# Fitting an antibody to a charged face of ribosome-binding factor A

A protein surface crowded with glutamates and arginines poses a chemical problem. Water already solvates these groups well, so a binder must repay the cost of covering them while accommodating charges of both signs. Our target, ribosome-binding factor A from an unclassified Nitrospirota bacterium, presents such a surface.

Target sequence: MDRVADQVREEVADILLRRLADPRVAGVSVTHVTVSRDLKHARVLVSVLGGSESRQAADALAALGRAAGFIRAELGSRLTLRCVPELRFEIDAAVARGDRLMDMIRSVAGGKPAPPDSPDSSS

Starting antibody Fv: VH: QVQLVQSGGEVKKPGASVKVSCKASGYTLNKGELSWVRQAPGQGLEWMGWIYIRYGKTKYAQKVQGRVSMTIDTHTSTANMELRSLRSDDTAVYYCAKELIGKSPNGPYSVMAVWGQGTTVTVSS VL: DVVMTQSPLSLPVTLGQPASISCRSSQSLFHEFIGQVLSWFQQRPGQSPRRLIYKVSNRDSGVPDRFSGSGSGTDFTLKISRVEAEDVGVYYCMQDLQHRFTFGGGTKVEIK

Folding the sequences together gives this model.
């Protein structure tokens, strides 16, 4: 259900921003959510400041995994669903592929400097 | 400036219902939580419940569960609280209180940061 | 529900003197994922409540620095370093640990 996935995406993003105190999730952005057809499971795809293969990404996934039950409970307090899906957090594969492609481009391009700005820094 | 402007005071008989409104000014009620809190004469603050504005999900204090309804009218940015089967001990000033969401050095969370002026409800025979 | 107990119930103070208000919870307000969500509110005579402190020790914008909050676990304190006439009113602590707000009973601050 596209509507349910959009609601989950939006509210999970808000919970990560406003409810969780763990600094390891501060750099996490929710990129996409898919929900199973029976609405019992949701895959929450994330991007992590510092890159998909970084120590920060590993720490963030571990923190999200420990908090998954809490985030699900918070979600249930907000949504009007009869059954709140179980959450699984994963690195967004498309973001990870993009990061790897950019690394390959930089290594092949060699001597020409990249444009001056990186993506936005963490706050 | 964000303001919450509440409806005027009311006098009701036991067994009646009352509806208190809370209109946002300078802000659209579309996100976050809005709570209702009451205060009996000479007493402390008592939380009655909240509404999660976007989806209309509510949670009520046990003492008023079954007698209270909280809603949002999105056309007018107005929150409403209805209390039914009034008793004399429901005599109180009723407040709406809204969290604000914003970026700041001290954090974005701002539970009950804005309060309405209060609405006096008197229940007497 | 988490019970919030304030002391004292009434606090007569002399202008310019410090004041200290205690708030105790029936269970730890430390939550592994949320932290400690304990707020302090001031209600001047005839007015709506106003938030002073959130998350134990953070002052709201426009709140004088003579107000400070501290504590952890079950024991929390609001201090006014030098009481001014405008500080007369009732002070409440509040917690939001379980999606249910619970207020303390209040502490009435009066000038002697």
């Amino acid at each position: 259900m596209d509507r349910v996935a959009d609601q989950v995406r939006e509210e999970v993003a808000d919970i990560l921003l406003r409810r969780l105190a763990d600094p390891r999730v501060a750099g996490v952005s929710v990129t996409h959510v898919t929900v199973s057809r029976d609405l019992k499971h949701a895959r929450v795809l994330v991007s992590v400041l510092g890159g998909s293969e970084s120590r920060q990404a590993a720490d963030a996934l571990a923190a999200l995994g420990r908090a998954a039950g809490f985030i699900r409970a918070e979600l249930g307090s907000r949504l009007t669903l009869r059954c709140v899906p179980e959450l699984r957090f994963e690195i967004d594969a498309a973001v990870a592929r993009g990061d790897r492609l950019m690394d390959m481009i930089r290594s092949v391009a060699g001597g020409k400097p990249a444009p001056p700005d990186s993506p936005d820094s963490s706050s | 400036q964000v303001q919450l402007v509440q409806s005027g005071g009311e006098v009701k008989k036991p067994g009646a219902s009352v509806k208190v409104s809370c209109k946002a000014s300078g802000y659209t009620l579309n996100k976050g939580e809005l709570s209702w809190v009451r205060q009996a004469p000479g007493q402390g603050l008592e939380w009655m419940g909240w509404i999660y504005i976007r989806y209309g999900k509510t949670k009520y204090a046990q003492k008023v569960q079954g007698r209270v309804s909280m809603t949002i009218d999105t056309h007018t940015s107005t929150a409403n609280m209805e209390l039914r089967s009034l008793r004399s001990d429901d005599t109180a000033v009723y407040y709406c209180a809204k969290e604000l969401i914003g970026k700041s050095p001290n954090g974005p969370y701002s539970v009950m940061a804005v309060w309405g002026q209060g609405t006096t409800v008197t229940v007497s025979s | 529900d988490v019970v919030m107990t304030q002391s004292p119930l009434s606090l007569p103070v002399t202008l310019g003197q410090p004041a200290s208000i205690s708030c105790r919870s029936s269970q730890s307000l430390f939550h592994e994922f949320i932290g400690q969500v304990l707020s302090w509110f001031q209600q001047r005579p005839g007015q709506s409540p106003r938030r002073l402190i959130y998350k134990v020790s953070n002052r709201d914008s426009g709140v004088p620095d003579r107000f400070s909050g501290s504590g952890s676990g079950t024991d929390f304190t609001l201090k006014i370093s030098r009481v001014e006439a405008e500080d007369v009113g009732v002070y409440y602590c509040m917690q939001d640990l379980q999606h249910r707000f619970t207020f303390g009973g209040g502490t009435k601050v009066e000038i002697k």

Every structure and outcome here reflects a computational prediction of the interface, not a laboratory measurement.

The prefixes H: and L: mark the antibody's heavy and light chains, and unprefixed residues belong to the target. Numbering is sequential along each chain. Each candidate is built from the working design, the best so far, and compared with it.

## Candidate 1

We begin with tyrosine in place of H:Pro108 and tryptophan in place of L:Ile34. The proline grazes Leu17, and the isoleucine rests against Phe70. With the starting design as the baseline, the pair lowers predicted affinity and is dropped.

The tryptophan reaches Arg19 as well as Phe70, the tyrosine brushes Arg18, and H:Glu33 gains a salt bridge to Arg19. These added contacts do not explain the loss.

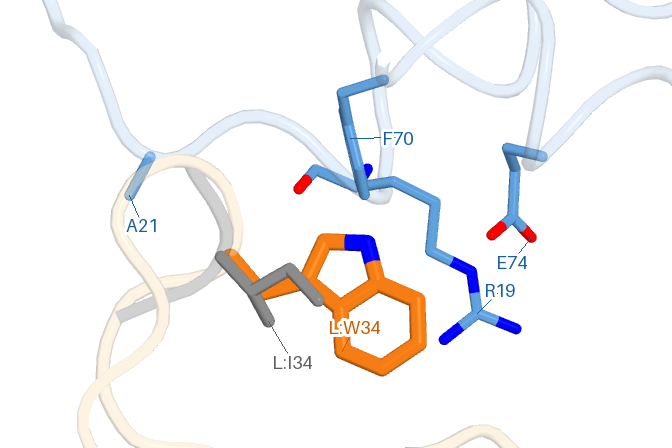
Tryptophan in place of L:Ile34 near Arg19 and Phe70, with the old side chain gray, the new one orange and target residues blue. Here and below, any dashes link polar atoms that lie close in one sampled model; some don't hold up in repeat predictions, and the text doesn't count them.

## Candidate 2

Aspartate goes in place of H:Tyr52, and valine in place of H:Ile101. The tyrosine, in CDR-H2, lies against Glu11 and Arg78 and hydrogen-bonds to both, while the isoleucine contacts Arg18. Predicted engagement fades sharply, so the starting design stays.

The complex cannot be modelled reliably. Plausibly, aspartate sacrifices the ring's packing and is repelled by Glu11.

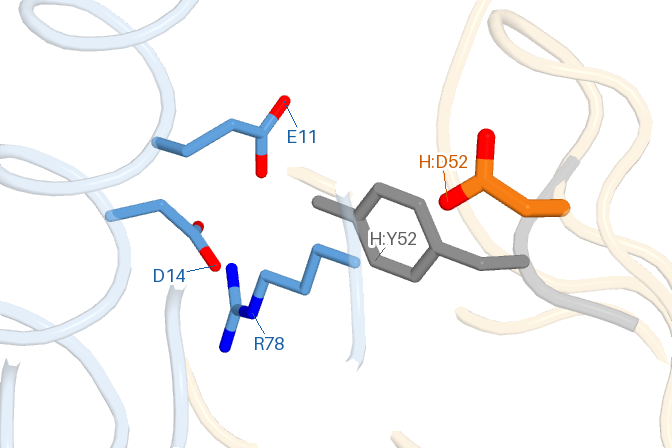
Aspartate in place of H:Tyr52, with Glu11, Asp14 and Arg78.

## Candidate 3

This candidate has glycine in place of H:Tyr52 and serine in place of H:Tyr55. Both tyrosines hydrogen-bond to Glu11, and H:Tyr55 also leans on Gln7, Glu11 and Leu79. The prediction flags a possible large affinity loss, and neither mutation is kept.

The antibody shifts. Glycine makes no stable contact, while serine meets Arg78, Leu79 and the Ser77 backbone. These new contacts apparently cannot replace the rings' hold on Glu11.

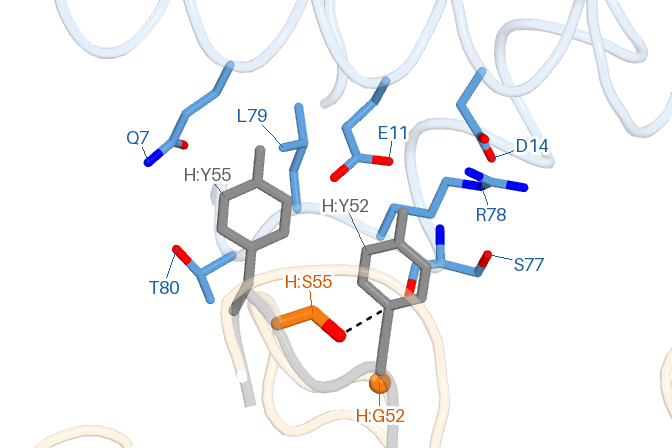
Glycine in place of H:Tyr52 and serine in place of H:Tyr55, with Glu11, Ser77, Arg78 and Leu79.

## Candidate 4

Here we have glutamate in place of H:Tyr52, the partner of Glu11 and Arg78, and histidine in place of H:Tyr109, which skims Arg18 and Arg19. The pair makes predicted binding much weaker and is discarded.

No dependable arrangement emerges. An acid might seem a good match for Arg78, but nearby Glu11 may oppose it.

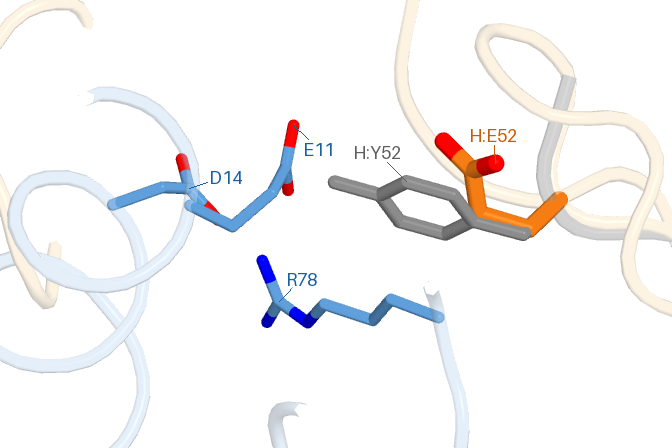
Glutamate in place of H:Tyr52, overlaid on the earlier design's pose, with Glu11, Asp14 and Arg78.

## Candidate 5

Lysine goes in place of H:Arg54, which forms salt bridges with Glu10 and Glu11. Glutamate goes in place of H:Tyr109, at the fringe of Arg18 and Arg19. Against the working design, the pair raises predicted affinity, and both mutations carry forward.

Lysine retains the bridge to Glu10, while glutamate has no settled partner. Negative charge near the target's arginines may help, though neither mutation can be credited alone.

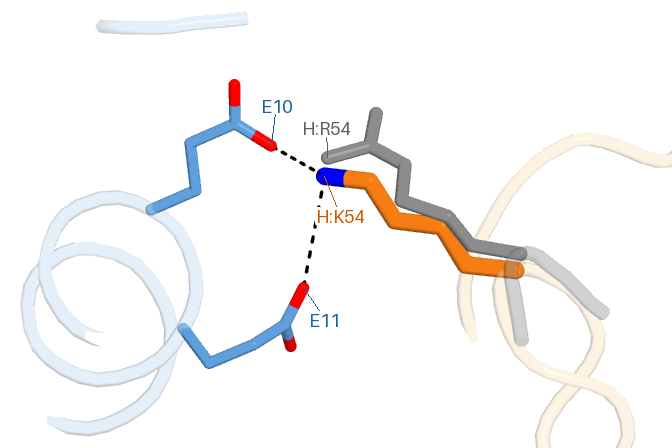
Lysine in place of H:Arg54, with Glu10 and Glu11.

## Candidate 6

Aspartate in place of H:Ile101, a neighbour of Arg18, accompanies isoleucine in place of L:Phe33. That CDR-L1 phenylalanine nestles against Arg66, Ala67 and Phe70, and its backbone hydrogen-bonds to that of Ala21. Modelled engagement likely remains steady, and the working design is unchanged.

Isoleucine preserves the backbone bond and contacts Leu20, Ala67 and Phe70, suggesting that this patch accepts nonaromatic hydrophobic groups. Aspartate only brushes Arg18, which gains bonds to H:Glu99 and the H:Gly102 backbone.

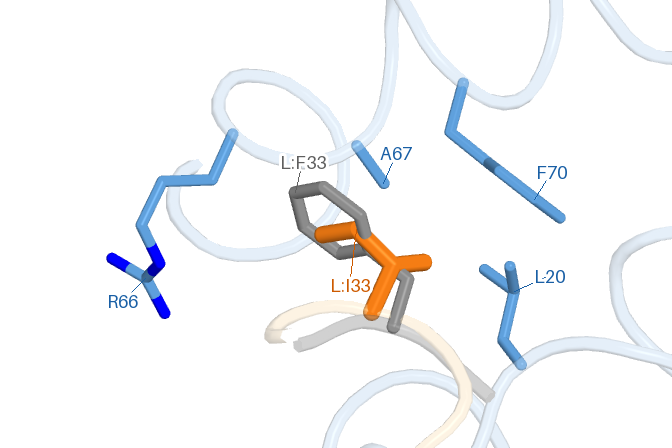
Isoleucine in place of L:Phe33, with Leu20, Arg66, Ala67 and Phe70.

## Candidate 7

Serine in place of H:Tyr52 and phenylalanine in place of H:Tyr55 alter both tyrosines that hydrogen-bond to Glu11. The computed flag is a possible large drop in affinity, so the pair is set aside.

The antibody's placement is too uncertain to read contacts. Serine is probably too short to reach Glu11, and phenylalanine has no hydroxyl to offer it.

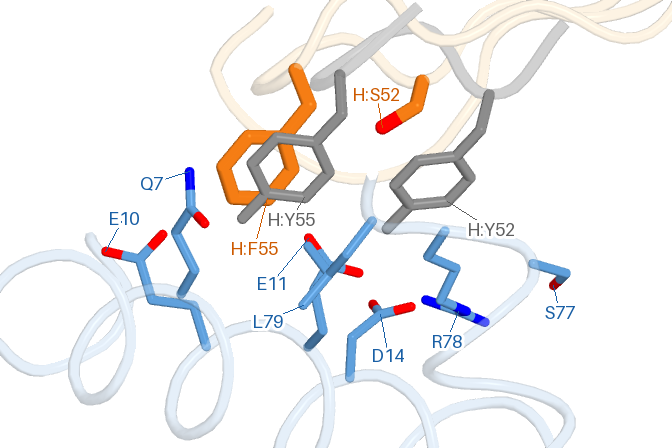
Serine in place of H:Tyr52 and phenylalanine in place of H:Tyr55, with Gln7, Glu11, Arg78 and Leu79.

## Candidate 8

Isoleucine goes in place of H:Pro108, now without a regular target contact. Glycine goes in place of L:Phe33, which covers Arg66, Ala67 and Phe70. Together they make predicted binding weaker and are not retained.

Glycine scarcely reaches that patch, and the Ala21 bond disappears. Isoleucine finds Pro113, but the antibody shifts, bringing H:Lys98 near the like-charged Arg18. Lost hydrophobic packing is a reasonable suspect.

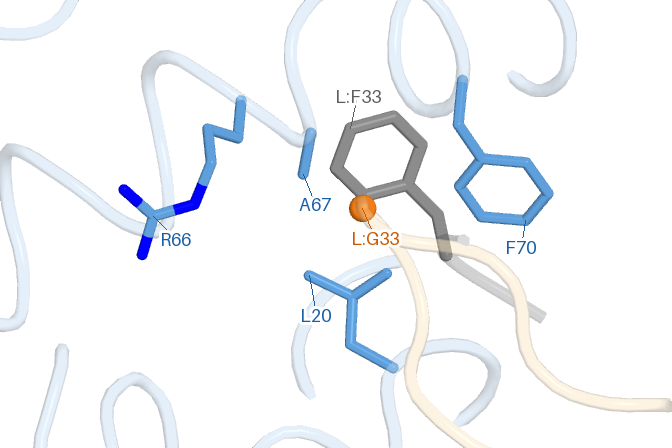
Glycine in place of L:Phe33, with Leu20, Arg66, Ala67 and Phe70.

## Candidate 9

Consider tyrosine in place of H:Glu33 and lysine in place of L:His99. The glutamate has no consistent partner, while the histidine touches and hydrogen-bonds to Glu74. Relative to the working design, the pair raises computed affinity, and both mutations are adopted.

Tyrosine hydrogen-bonds to Ser77. Lysine sits near Arg19, a seemingly unfavorable pairing, so the contacts explain the gain only in part. Removing an acid from the vicinity of Glu74 may also matter.

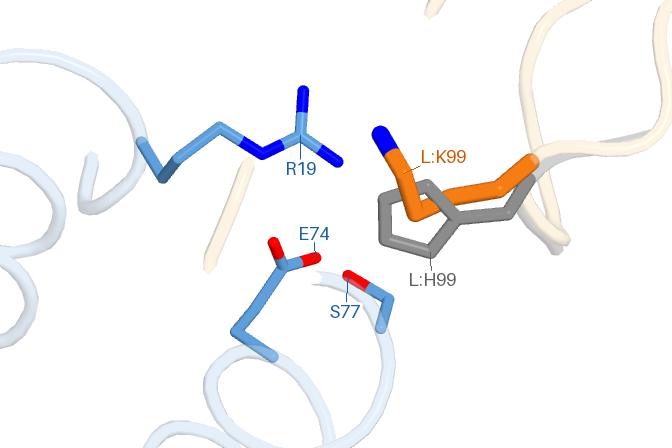
Lysine in place of L:His99, with Arg19, Glu74 and Ser77.

## Candidate 10

Isoleucine goes in place of H:Pro105, which grazes Leu17, and arginine in place of L:Lys99, near Arg19. Engagement is expected to remain steady, so the working design stands.

Isoleucine settles against Leu17. Arginine forms a salt bridge with Glu74 but approaches both Arg19 and Arg78, so attraction and repulsion may cancel.

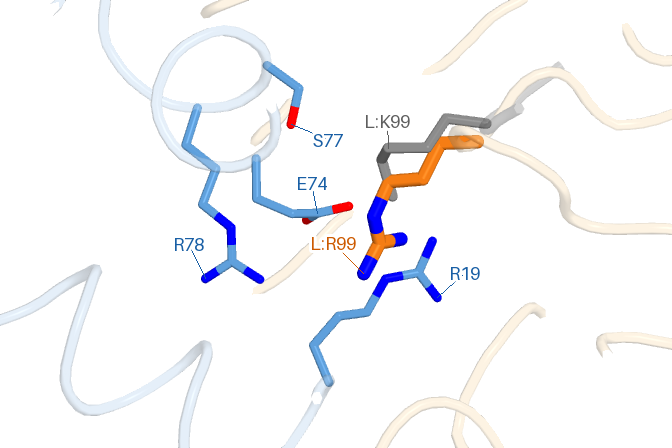
Arginine in place of L:Lys99, with Arg19, Glu74 and Arg78.

## Candidate 11

CDR-H3 receives glutamate in place of H:Ile101 and proline in place of H:Asn106. The isoleucine now only skims Arg18, and the asparagine lightly touches Leu17 and Ala26. The prediction flags affinity as possibly unchanged, and neither mutation is kept.

Glutamate also just skims Arg18, and proline has no lasting contact. Such marginal contacts probably leave little to lose.

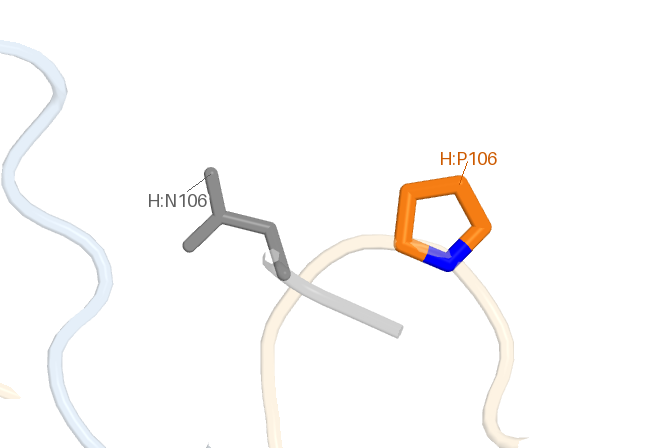
Proline in place of H:Asn106, with the old binder overlaid on the new pose and no target residue close enough to draw.

## Candidate 12

Tryptophan goes in place of H:Tyr33, which bonds to Ser77, and methionine in place of H:Tyr52, which spans Glu11 and Arg78. The pair makes modelled binding much weaker and is dropped.

Both new side chains lie against Arg78, but the hydrogen bonds their predecessors made to Ser77 and Glu11 are gone. Nonpolar bulk alone seems insufficient here.

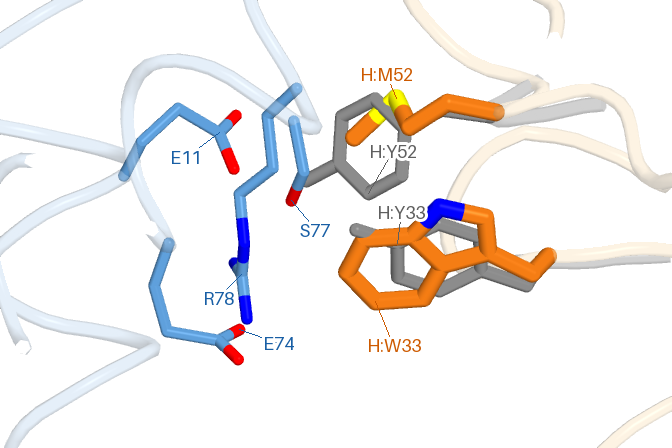
Tryptophan in place of H:Tyr33 and methionine in place of H:Tyr52, with Glu11, Ser77 and Arg78.

## Candidate 13

We try asparagine in place of H:Tyr52, against Glu11 and Arg78, with threonine in place of H:Ile101, at the edge of Arg18. Compared with the working design, this lowers predicted affinity and is not carried forward.

Asparagine merely brushes Arg78, as threonine does Arg18. H:Trp50 loses Ser77, and H:Lys54 loses a salt bridge it has by now formed with Glu11. New hydrogen bonds from the CDR-H3 backbone to Arg18 may cushion the loss.

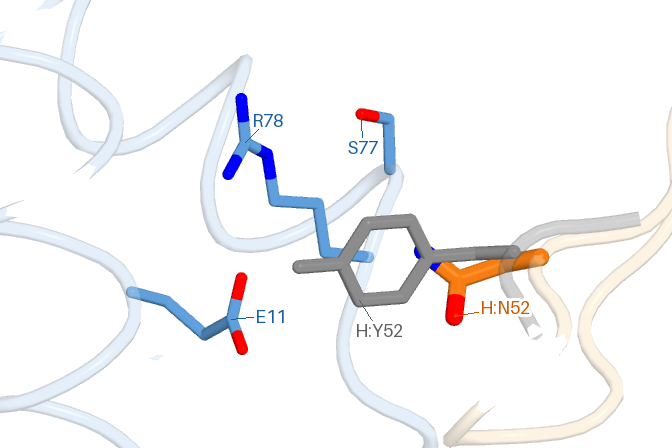
Asparagine in place of H:Tyr52, with Glu11, Ser77 and Arg78.

## Candidate 14

Asparagine goes in place of H:Tyr33, the partner of Ser77, and glutamate in place of L:Asp96, which forms a salt bridge with Arg19. Computed engagement likely holds steady, and the working design stays.

Asparagine makes no stable contact, and glutamate hardly reaches Arg19. Both original bonds thus look dispensable, which cautions against crediting the Ser77 bond for candidate 9.

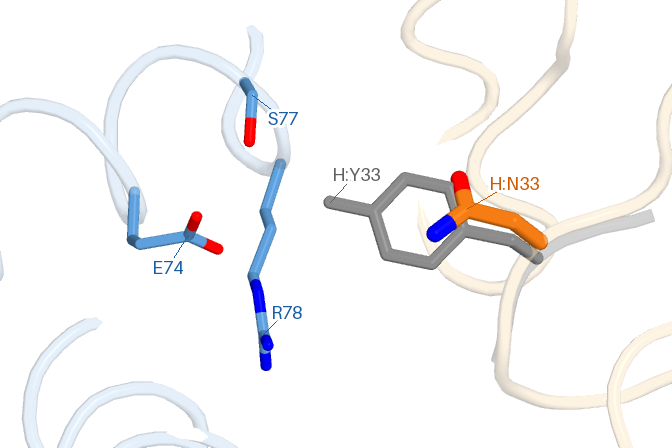
Asparagine in place of H:Tyr33, with Glu74, Ser77 and Arg78.

## Candidate 15

Arginine in place of H:Lys31 comes with asparagine in place of L:His31. The lysine has no regular target partner, and the histidine rests on Phe70. The prediction flags a possible affinity gain, and both mutations join the working design.

Arginine reaches the target's C-terminal tail, hydrogen-bonding to the Pro115 backbone and forming a salt bridge with Asp117. H:Ile101 also closes onto Arg18. These additions may outweigh asparagine's lighter touch on Phe70.

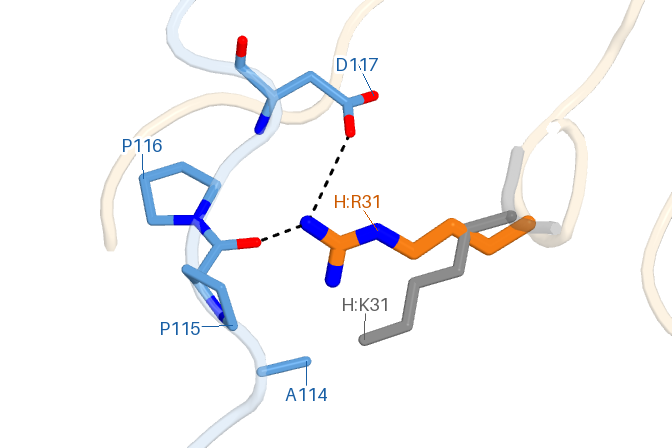
Arginine in place of H:Lys31 near Pro115 and Asp117, with the old binder overlaid on the new pose.

## Candidate 16

Phenylalanine goes in place of H:Tyr52, and aspartate in place of H:Tyr55. Both tyrosines bond to Glu11, and between them they cover Gln7, Arg78 and Leu79. The pair makes predicted binding much weaker and is discarded.

The antibody docks differently, with phenylalanine on Ser77 and aspartate lacking a stable partner. Removing both hydroxyls while adding an acid near Glu11 probably undoes the original fit.

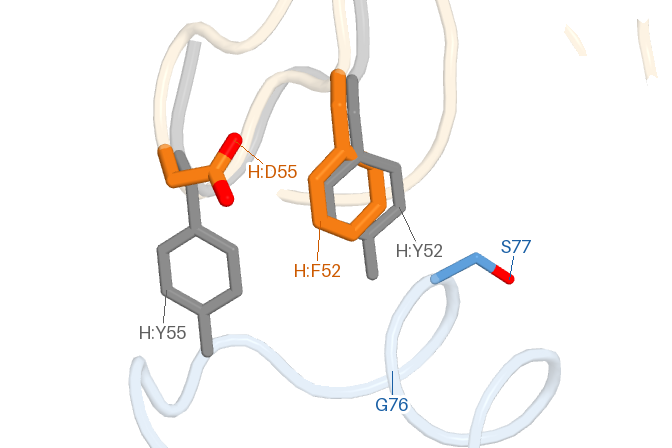
Phenylalanine in place of H:Tyr52 and aspartate in place of H:Tyr55, with Gly76, Ser77 and the old binder overlaid on the new pose.

## The resulting design

Candidate 15 is the best overall and is predicted to bind far better than the start. Its mutations are H:Arg31, H:Tyr33, H:Lys54, H:Glu109, L:Asn31 and L:Lys99.

Final sequence: VH: QVQLVQSGGEVKKPGASVKVSCKASGYTLNRGYLSWVRQAPGQGLEWMGWIYIKYGKTKYAQKVQGRVSMTIDTHTSTANMELRSLRSDDTAVYYCAKELIGKSPNGPESVMAVWGQGTTVTVSS VL: DVVMTQSPLSLPVTLGQPASISCRSSQSLFNEFIGQVLSWFQQRPGQSPRRLIYKVSNRDSGVPDRFSGSGSGTDFTLKISRVEAEDVGVYYCMQDLQKRFTFGGGTKVEIK

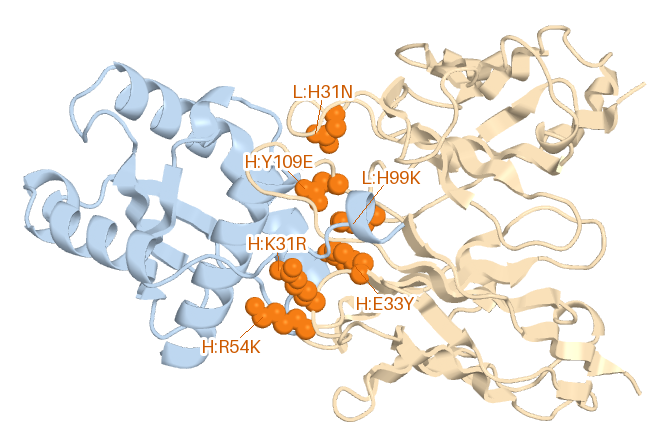
The whole final complex, with the target pale blue, the binder pale orange and side chains that differ from the start as orange spheres.

## What this target wants

Above all, the predictions favor keeping H:Tyr52 and H:Tyr55, whose hydroxyls bond to Glu11 while their rings cover Arg78 and Leu79. Every candidate replacing H:Tyr52 fares worse, although each carries a second mutation, and H:Tyr55 is only ever changed alongside it. They also favor a substantial hydrophobic side chain at L:33, phenylalanine or isoleucine, against Ala67 and Phe70.

Around these anchors, the favored model pairs opposite charges: H:Lys54 with Glu10 and Glu11, H:Glu109 with Arg19, L:Lys99 with Glu74, and H:Arg31 with Asp117. Their separate contributions remain unresolved, and H:33, H:101 and L:96 appear to tolerate some variation.

The predictions argue against acidic, small or purely nonpolar replacements for H:Tyr52, and against stripping the side chain from L:33. They also discourage judging a mutation by its new contacts alone, since on this surface a salt bridge can bring a like charge close as well.